# Reading a nanobody interface, one mutant at a time

The target was a bacterial O-acetyl-ADP-ribose deacetylase, or possibly one domain of it. Its binding site comprised a strand, the adjoining loops and a largely hydrophobic surface on the neighbouring helices.

Target sequence: MLEACRRLGGCPTGEARLTEGYLLPARYVIHTVGPVWQGGDCGEPALLAACYRNSLALAARQGVASIAFPAISCGVYGYPLEAACALAVTTLRHWLSGCDHPLLEVRLVAFDALALRAYQRALEA

Starting nanobody (VHH) sequence: QVQLVESGGGSVQAGGSLRLSCAASGNTSSISAIGWFRQAPGKEREGVAALSRHLGITYYADSVKGRFTVSLDNAKNTVYLQMNSLKPEDTALYYCAANVSLSFIFSAPEGYYDYWGQGTQVTVSA

Co-folded model of the target and the binder:
Amino acid sequence: MLEACRRLGGCPTGEARLTEGYLLPARYVIHTVGPVWQGGDCGEPALLAACYRNSLALAARQGVASIAFPAISCGVYGYPLEAACALAVTTLRHWLSGCDHPLLEVRLVAFDALALRAYQRALEA
Amino acid sequence: QVQLVESGGGSVQAGGSLRLSCAASGNTSSISAIGWFRQAPGKEREGVAALSRHLGITYYADSVKGRFTVSLDNAKNTVYLQMNSLKPEDTALYYCAANVSLSFIFSAPEGYYDYWGQGTQVTVSA
Repeated sequence: MLEACRRLGGCPTGEARLTEGYLLPARYVIHTVGPVWQGGDCGEPALLAACYRNSLALAARQGVASIAFPAISCGVYGYPLEAACALAVTTLRHWLSGCDHPLLEVRLVAFDALALRAYQRALEA
Repeated sequence: QVQLVESGGGSVQAGGSLRLSCAASGNTSSISAIGWFRQAPGKEREGVAALSRHLGITYYADSVKGRFTVSLDNAKNTVYLQMNSLKPEDTALYYCAANVSLSFIFSAPEGYYDYWGQGTQVTVSA
């Protein structure tokens, strides 16, 4: 993973790159650089949405059956959790409904109870 | 912590119709998809139809397209399988199943479903 990231030469914010999973349980790993939160007026929502869309596009082109997403930009990068989860769900729903794709499951991984609740609320909206 | 109860099975002559119901109870807000499966004697269980709740999309096996329809009544937490133009080959034990992952689910194989009903028998005579 680390070695593959170096070969990609850095990934611009909002873009995604795919490498082999090697020793991970997943067959592939998709690397994407989410925005650092700076108040919401620096294009962060659009860049976060691009992370999800570009990752889905890579997964679909690779022909994988399933993909799992963490809450991109919600750790050290500081994106407010509720807003990030809502944007993720909206972006994924729109993309998955709007085109043919080979995916059987797109999973959201919640790292704690707050994230779980935020995703559940977004999914029910 | 989801319970599923199928009903509506029975015997019908070829060309007839039946409507199966799958009533969900428990933590139903966690359901991402409901699938219908069937198992004929001596055969493996196969997917028949599915409803992806968060996408509002339905999927059908080729063998039932145009004859079977899935619908959802959110107020009753019940998914229906309307089966028209029934054939003897449709004779099977029909199950409903639910996925409760934090997921968007599509026409997924049975391994993607966490909770299962006990099944309801459908018998179609020639």

All structures and binding outcomes described here were computed predictions, not measurements. Numbering runs sequentially along each chain rather than by an antibody scheme.

In the starting model, the binder's CDR3 loop lay alongside target residues 104 to 108, making backbone hydrogen bonds, while CDR2 reached the target's helices at R93 and L123. Each mutant was made from, and compared with, the best binder so far, called the parent sequence.

## Mutant 1

The mutant with F to L at position 104 was set against the parent sequence, and its predicted binding was far inferior. Binder F104 had nestled among target L92, R93, L96, V106 and L123, with a backbone hydrogen bond to V106. The mutant could not be placed reliably. Leucine is hydrophobic too, so the site probably needed the ring's size or flat shape.

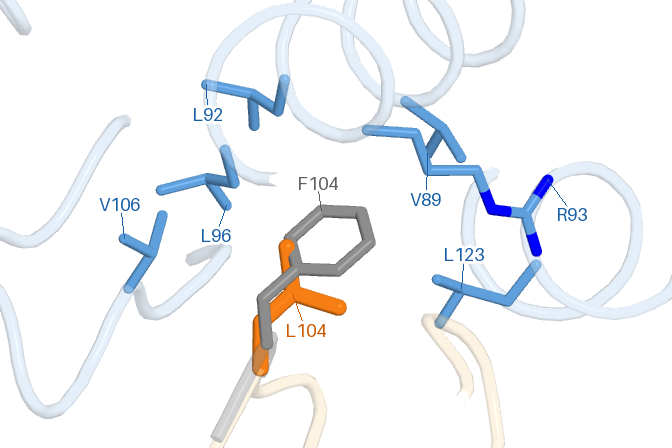
F to L at binder position 104, with the old side chain gray, the new one orange, and target residues including L92, L96, V106 and L123 blue. The close-ups each come from a single predicted structure, whose polar contacts are dashed; the description keeps to bonds found in a majority of the models.

## Mutant 2

The change was H to Q at position 54, and the computed verdict was strongly destabilizing for binding. Binder H54 had rested on target L123 and made a backbone hydrogen bond to target R93. With glutamine, no dependable complex emerged, perhaps because a flexible polar chain covers a leucine less well than a ring does.

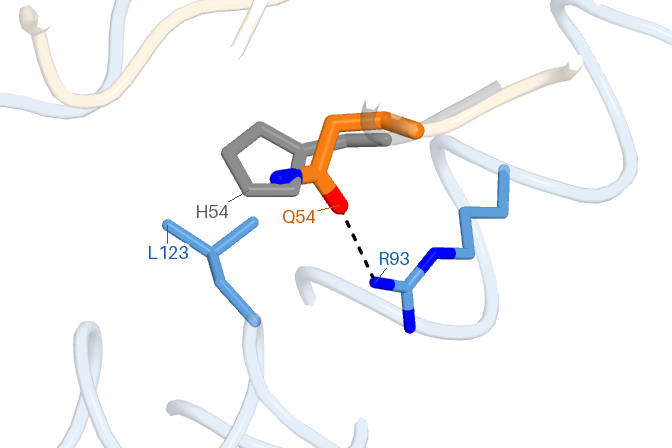
H to Q at binder position 54, beside target R93 and L123.

## Mutant 3

Per the model, I to N at position 57 with F to S at position 104 probably lowered affinity greatly. Binder I57 had no lasting target contact, whereas F104 sat in the hydrophobic centre of the interface. The mutant's placement was uncertain. Trading the ring for a small polar serine was the likelier cause, given mutant 1, although neither change was tested alone.

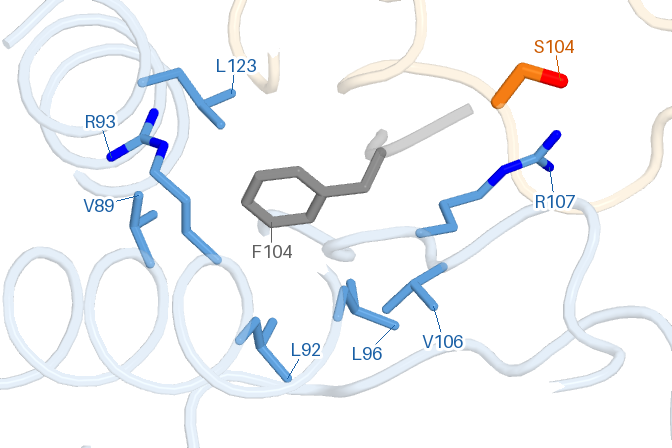
F to S at binder position 104, overlaid on the parent's pose among target L92, L96, V106 and L123.

## Mutant 4

The binder was altered by L to I at position 102 and Y to N at position 112, and its predicted grip was greatly loosened. Binder L102 had touched target L108, L116 and Y119, and binder Y112 had covered target L104 and E105. No trustworthy pose remained. Either isoleucine's different branching or asparagine's smaller, polar surface could have been responsible.

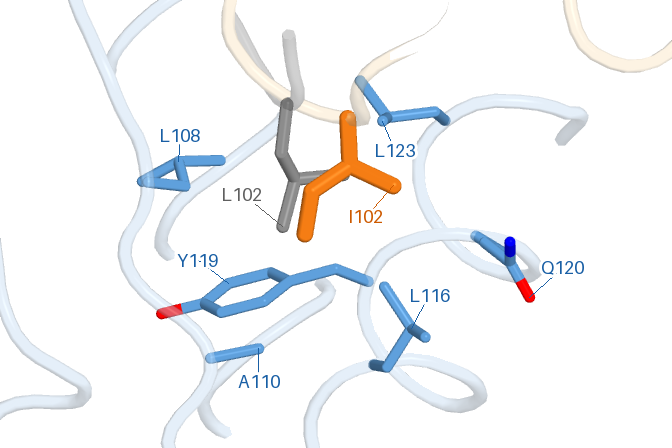
L to I at binder position 102, near target L108, L116 and Y119.

## Mutant 5

Set against the parent sequence, the mutant with I to T at position 105 and Y to F at position 112 was far inferior in predicted binding. Both original residues had leaned on target E105, and binder Y112 also on target L104. Threonine added a hydroxyl and phenylalanine removed one, but without a reliable pose, the contacts could not explain so large a loss.

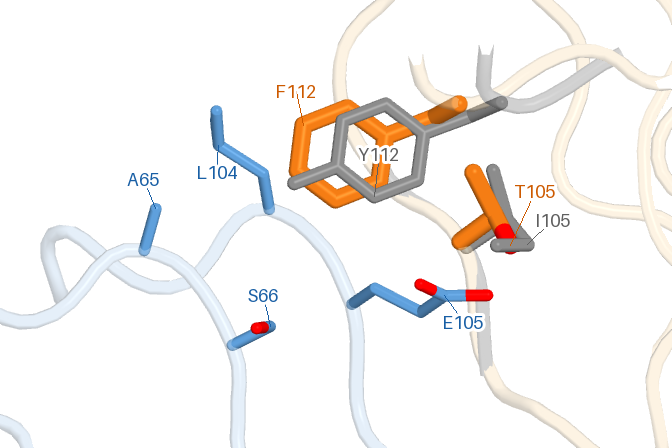
I to T at binder position 105 and Y to F at position 112, near target L104 and E105.

## Mutant 6

The change was H to Y at position 54, and the computed verdict was stabilizing for binding. Tyrosine kept the backbone hydrogen bond to target R93 and the contact with target L123. Elsewhere, binder S101 met target R107, while binder L55 left target R93. Together with the glutamine result, this suggested that a ring suited the position, the larger one perhaps covering the leucine better. This mutant became the parent sequence.

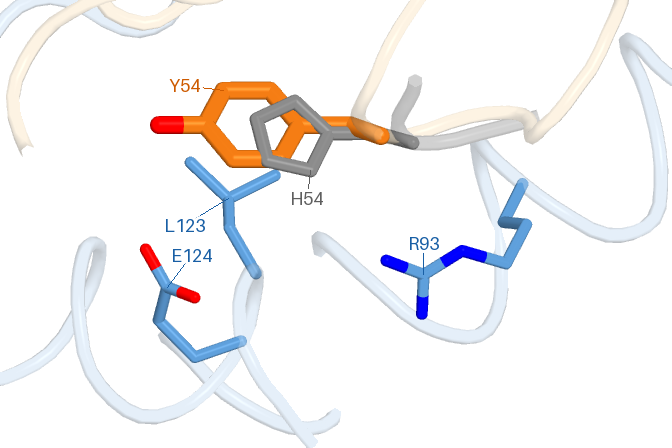
H to Y at binder position 54, beside target R93, L123 and E124.

## Mutant 7

Per the model, F to I at position 104 with S to V at position 107 probably cut affinity sharply. Binder S107 had only grazed target L104, while binder F104 had filled the space between the target's strand and helices. The mutant found no convincing pose. As with leucine, an aliphatic side chain seemed a poor substitute for the ring, though the valine may have contributed.

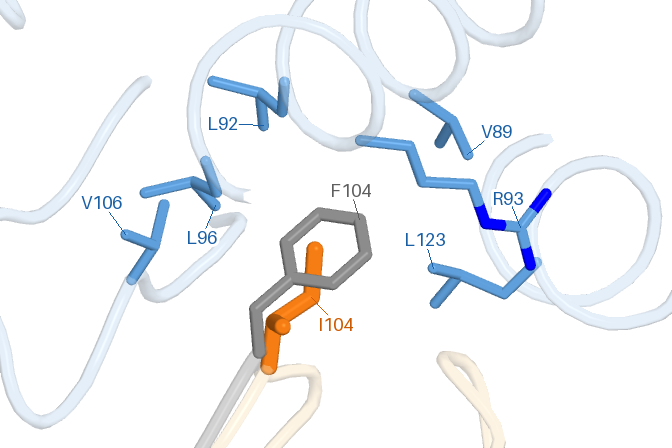
F to I at binder position 104, among target L92, L96, V106 and L123.

## Mutant 8

The binder was altered by P to R at position 109 and Y to L at position 112, and its predicted grip was tightened. Both new residues still lay against target L104, and binder L112 also against target E105. Binder S107 settled onto target L104, while binder F104 lost contact with target R93. Leucine and arginine's long hydrocarbon stem may have fitted this patch better, but neither could be credited alone. Both changes entered the parent sequence.

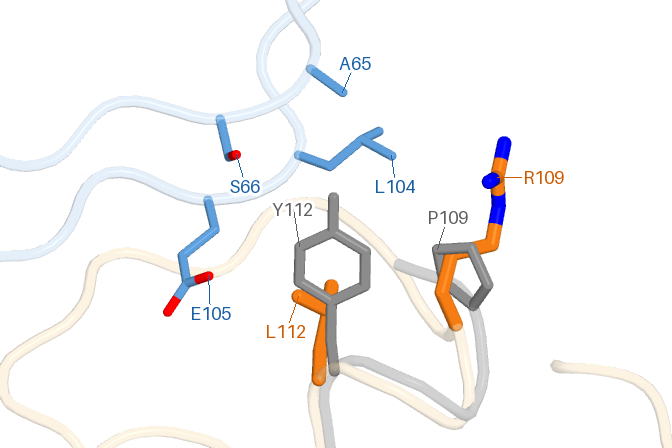
P to R at binder position 109 and Y to L at position 112, near target L104 and E105.

## Mutant 9

The mutant with S to L at position 29 and I to S at position 57 was about level with the parent sequence in predicted binding. Binder position 29, in CDR1, only brushed target E124 before and after, and position 57 stayed out of steady contact. Both apparently lay too far out for these changes to matter, and neither was kept.

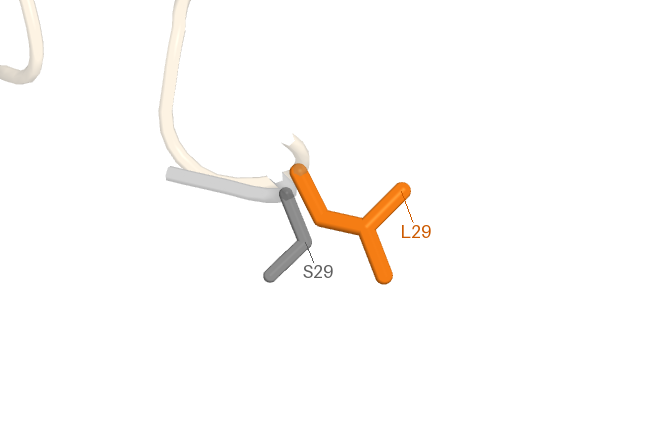
S to L at binder position 29, with no target residue near enough to be drawn.

## Mutant 10

The changes were S to G at position 101 and G to S at position 111, and the computed verdict was roughly neutral. Glycine gave up binder S101's faint contact with target R107, which presumably had been worth little. Binder position 111 had no persistent target contact with either residue. The parent sequence stood.

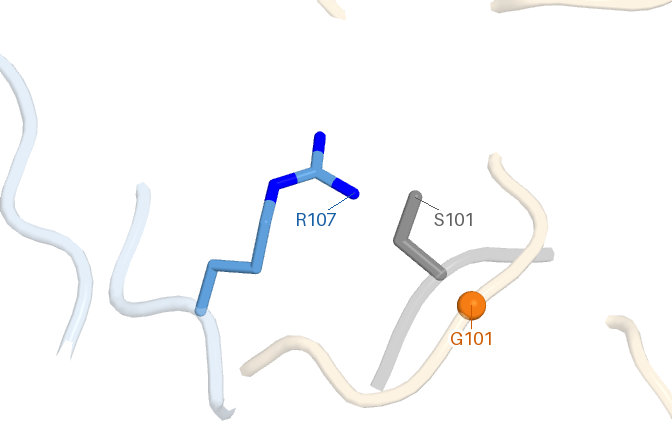
S to G at binder position 101, beside target R107.

## Mutant 11

Per the model, L to W at position 102 with I to F at position 105 probably lowered affinity greatly. Binder L102 had fitted against target L108, L116 and Y119, and binder I105 against target E105. The mutant had no well-defined placement. One or both bulky rings may have crowded the interface and disturbed the backbone pairing.

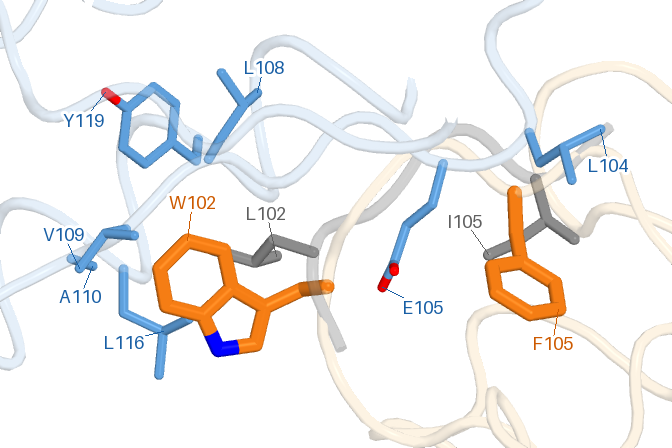
L to W at binder position 102 and I to F at position 105, near target E105, L108, L116 and Y119.

## Mutant 12

The binder was altered by L to V at position 102 and R to Y at position 109, and its predicted grip was loosened. Binder V102 kept its backbone bond and packing with target L108 but no longer reached target L116 or Y119. Binder Y109 only skimmed target L104, while binder F104 regained target R93. Valine's shorter reach was a plausible cause, though it was not isolated.

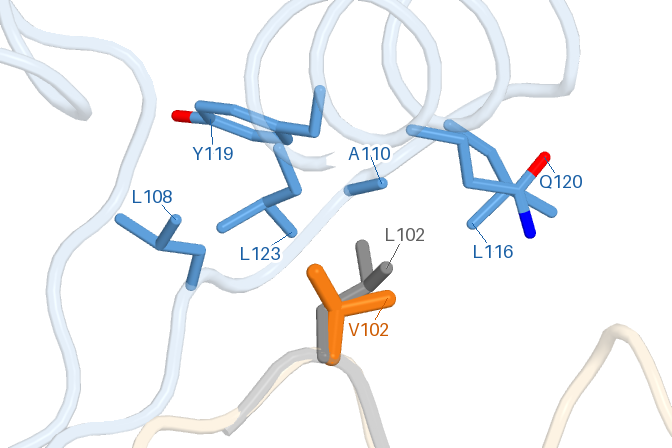
L to V at binder position 102, near target L108, L116 and Y119.

## Mutant 13

Set against the parent sequence, the mutant with Y to F at position 54 and L to I at position 102 was inferior in predicted binding. Binder F54 retained target R93 and L123, and binder I102 retained target L108, L116 and Y119, so the contacts did not explain the decline. The missing hydroxyl or the shifted branch point may have mattered.

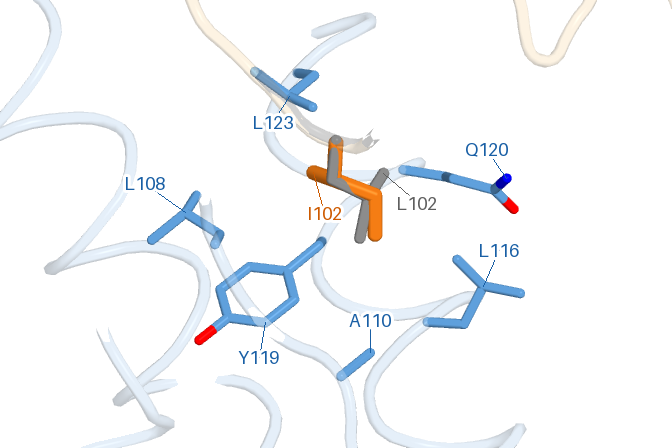
L to I at binder position 102, with target L108, L116, Y119 and L123.

## Mutant 14

The change was S to L at position 29, this time alone, and the computed verdict was essentially neutral. Like serine, leucine made only glancing contact with target E124. A charged residue at the rim presumably offered it little hydrophobic surface to bury. The change was not kept.

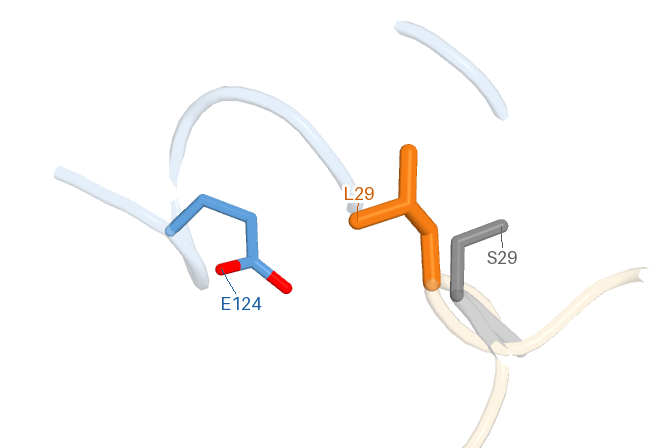
S to L at binder position 29, near target E124.

## Mutant 15

Per the model, S to Q at position 101 with S to G at position 107 probably boosted affinity. Binder Q101 lay against target R107, which serine had scarcely reached, while binder G107 gave up contact with target L104. Binder F104 regained target R93, and binder L112 left target E105. Glutamine's length may have helped, as may glycine's backbone freedom. Both changes were carried into the parent sequence.

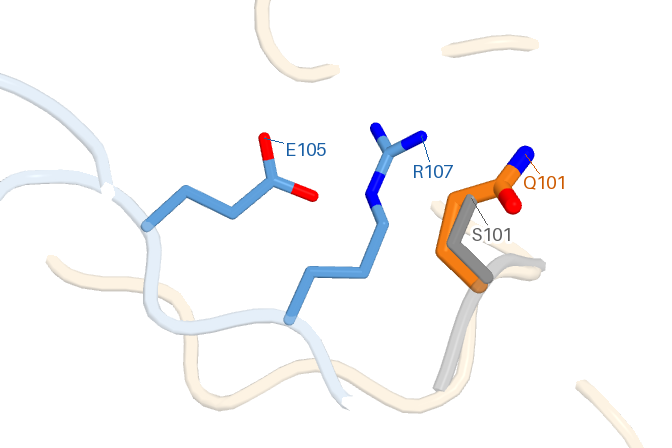
S to Q at binder position 101, beside target E105 and R107.

## Mutant 16

The binder was altered by Q to L at position 101 and F to E at position 106, and its predicted grip was loosened. Binder L101 still met target R107. Binder E106 kept the backbone bond and packing with target L104 and hydrogen-bonded to target H101, but lost the ring's packing against target L96, H101 and L103. New contacts from binder L55 to target L96 and binder F104 to target V89 did not compensate. A charge probably suited this leucine-rich patch poorly, although the two changes were not separated.

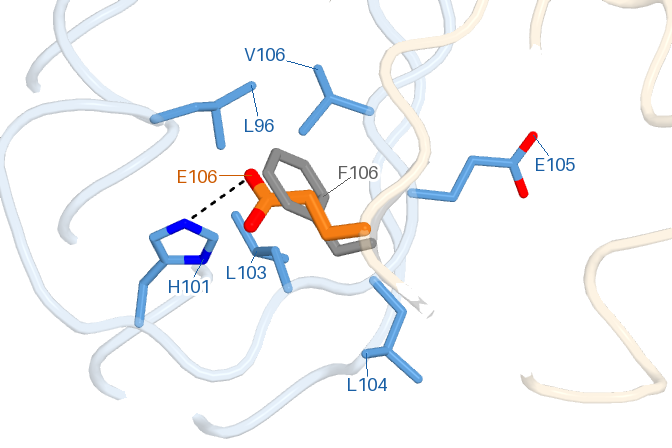
F to E at binder position 106, among target L96, H101, L103 and L104.

## Mutant 17

The mutant with N to D at position 99 and R to P at position 109 fell far below the parent sequence in predicted binding. Binder N99 had lightly touched target E105, and aspartate put a second negative charge there. Binder P109 still met target L104, binder L112 regained target E105, and binder F104 lost target R93. Charge repulsion was a likely cause, but restoring the rigid proline may also have hurt.

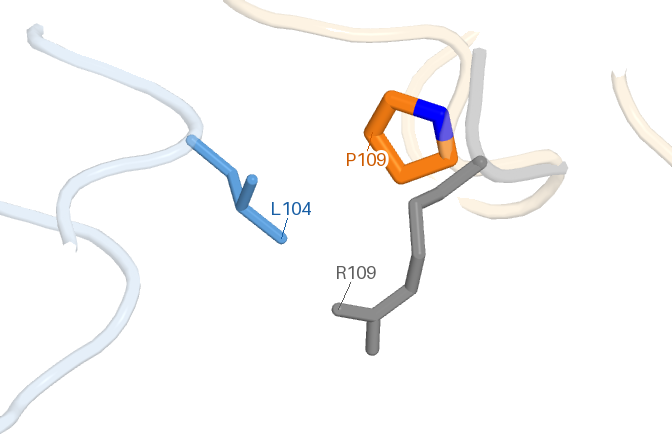
R to P at binder position 109, beside target L104.

## Mutant 18

The change was R to Y at position 109, and the computed verdict was about neutral. Tyrosine rested on target L104 as arginine had, so a positive charge seemed unnecessary. This also pointed toward valine as the problem in mutant 12, although that mutant had a different parent sequence. Arginine was retained.

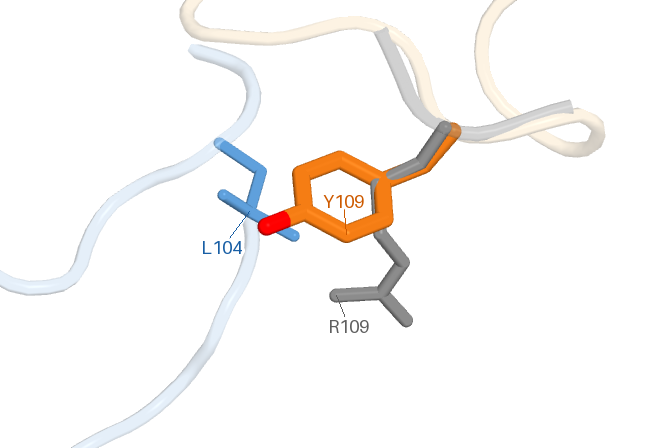
R to Y at binder position 109, beside target L104.

## The resulting design and what the target wanted

The best design was mutant 15, whose predicted binding was far better than that of the starting nanobody. It carried H to Y at position 54, S to Q at position 101, S to G at position 107, P to R at position 109 and Y to L at position 112. Its confidently modelled interface also included a salt bridge from binder R53 to target E124.

Final sequence: QVQLVESGGGSVQAGGSLRLSCAASGNTSSISAIGWFRQAPGKEREGVAALSRYLGITYYADSVKGRFTVSLDNAKNTVYLQMNSLKPEDTALYYCAANVQLSFIFGAREGLYDYWGQGTQVTVSA

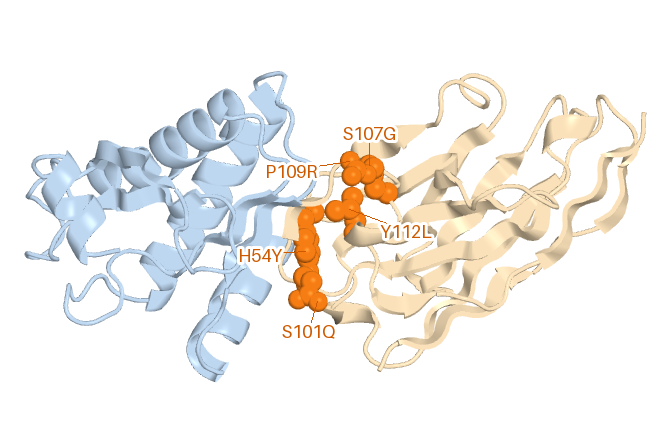
The whole final complex, with the target pale blue, the binder pale orange and the side chains that differ from the start as orange spheres.

The predictions favored a CDR3 that paired its backbone with the target's strand and adjoining loop while presenting hydrophobic side chains at alternating positions. Binder position 102 did best with leucine, which reached target L116 and Y119, and positions 104 and 106 with phenylalanine. The evidence was cleanest for binder F104, since the other two were changed only alongside other residues.

Around that core, the predictions favored tyrosine at binder position 54, glutamine at 101 paired with glycine at 107, and arginine at 109 paired with leucine at 112, with tyrosine about as good at 109. The changes tried at binder positions 29, 57 and 111 offered no gain. The models argued against removing the ring at binder position 54 or 104 and, less directly, against resizing or rebranching the leucine at 102, placing a negative charge at 106, or setting an acidic side chain beside target E105.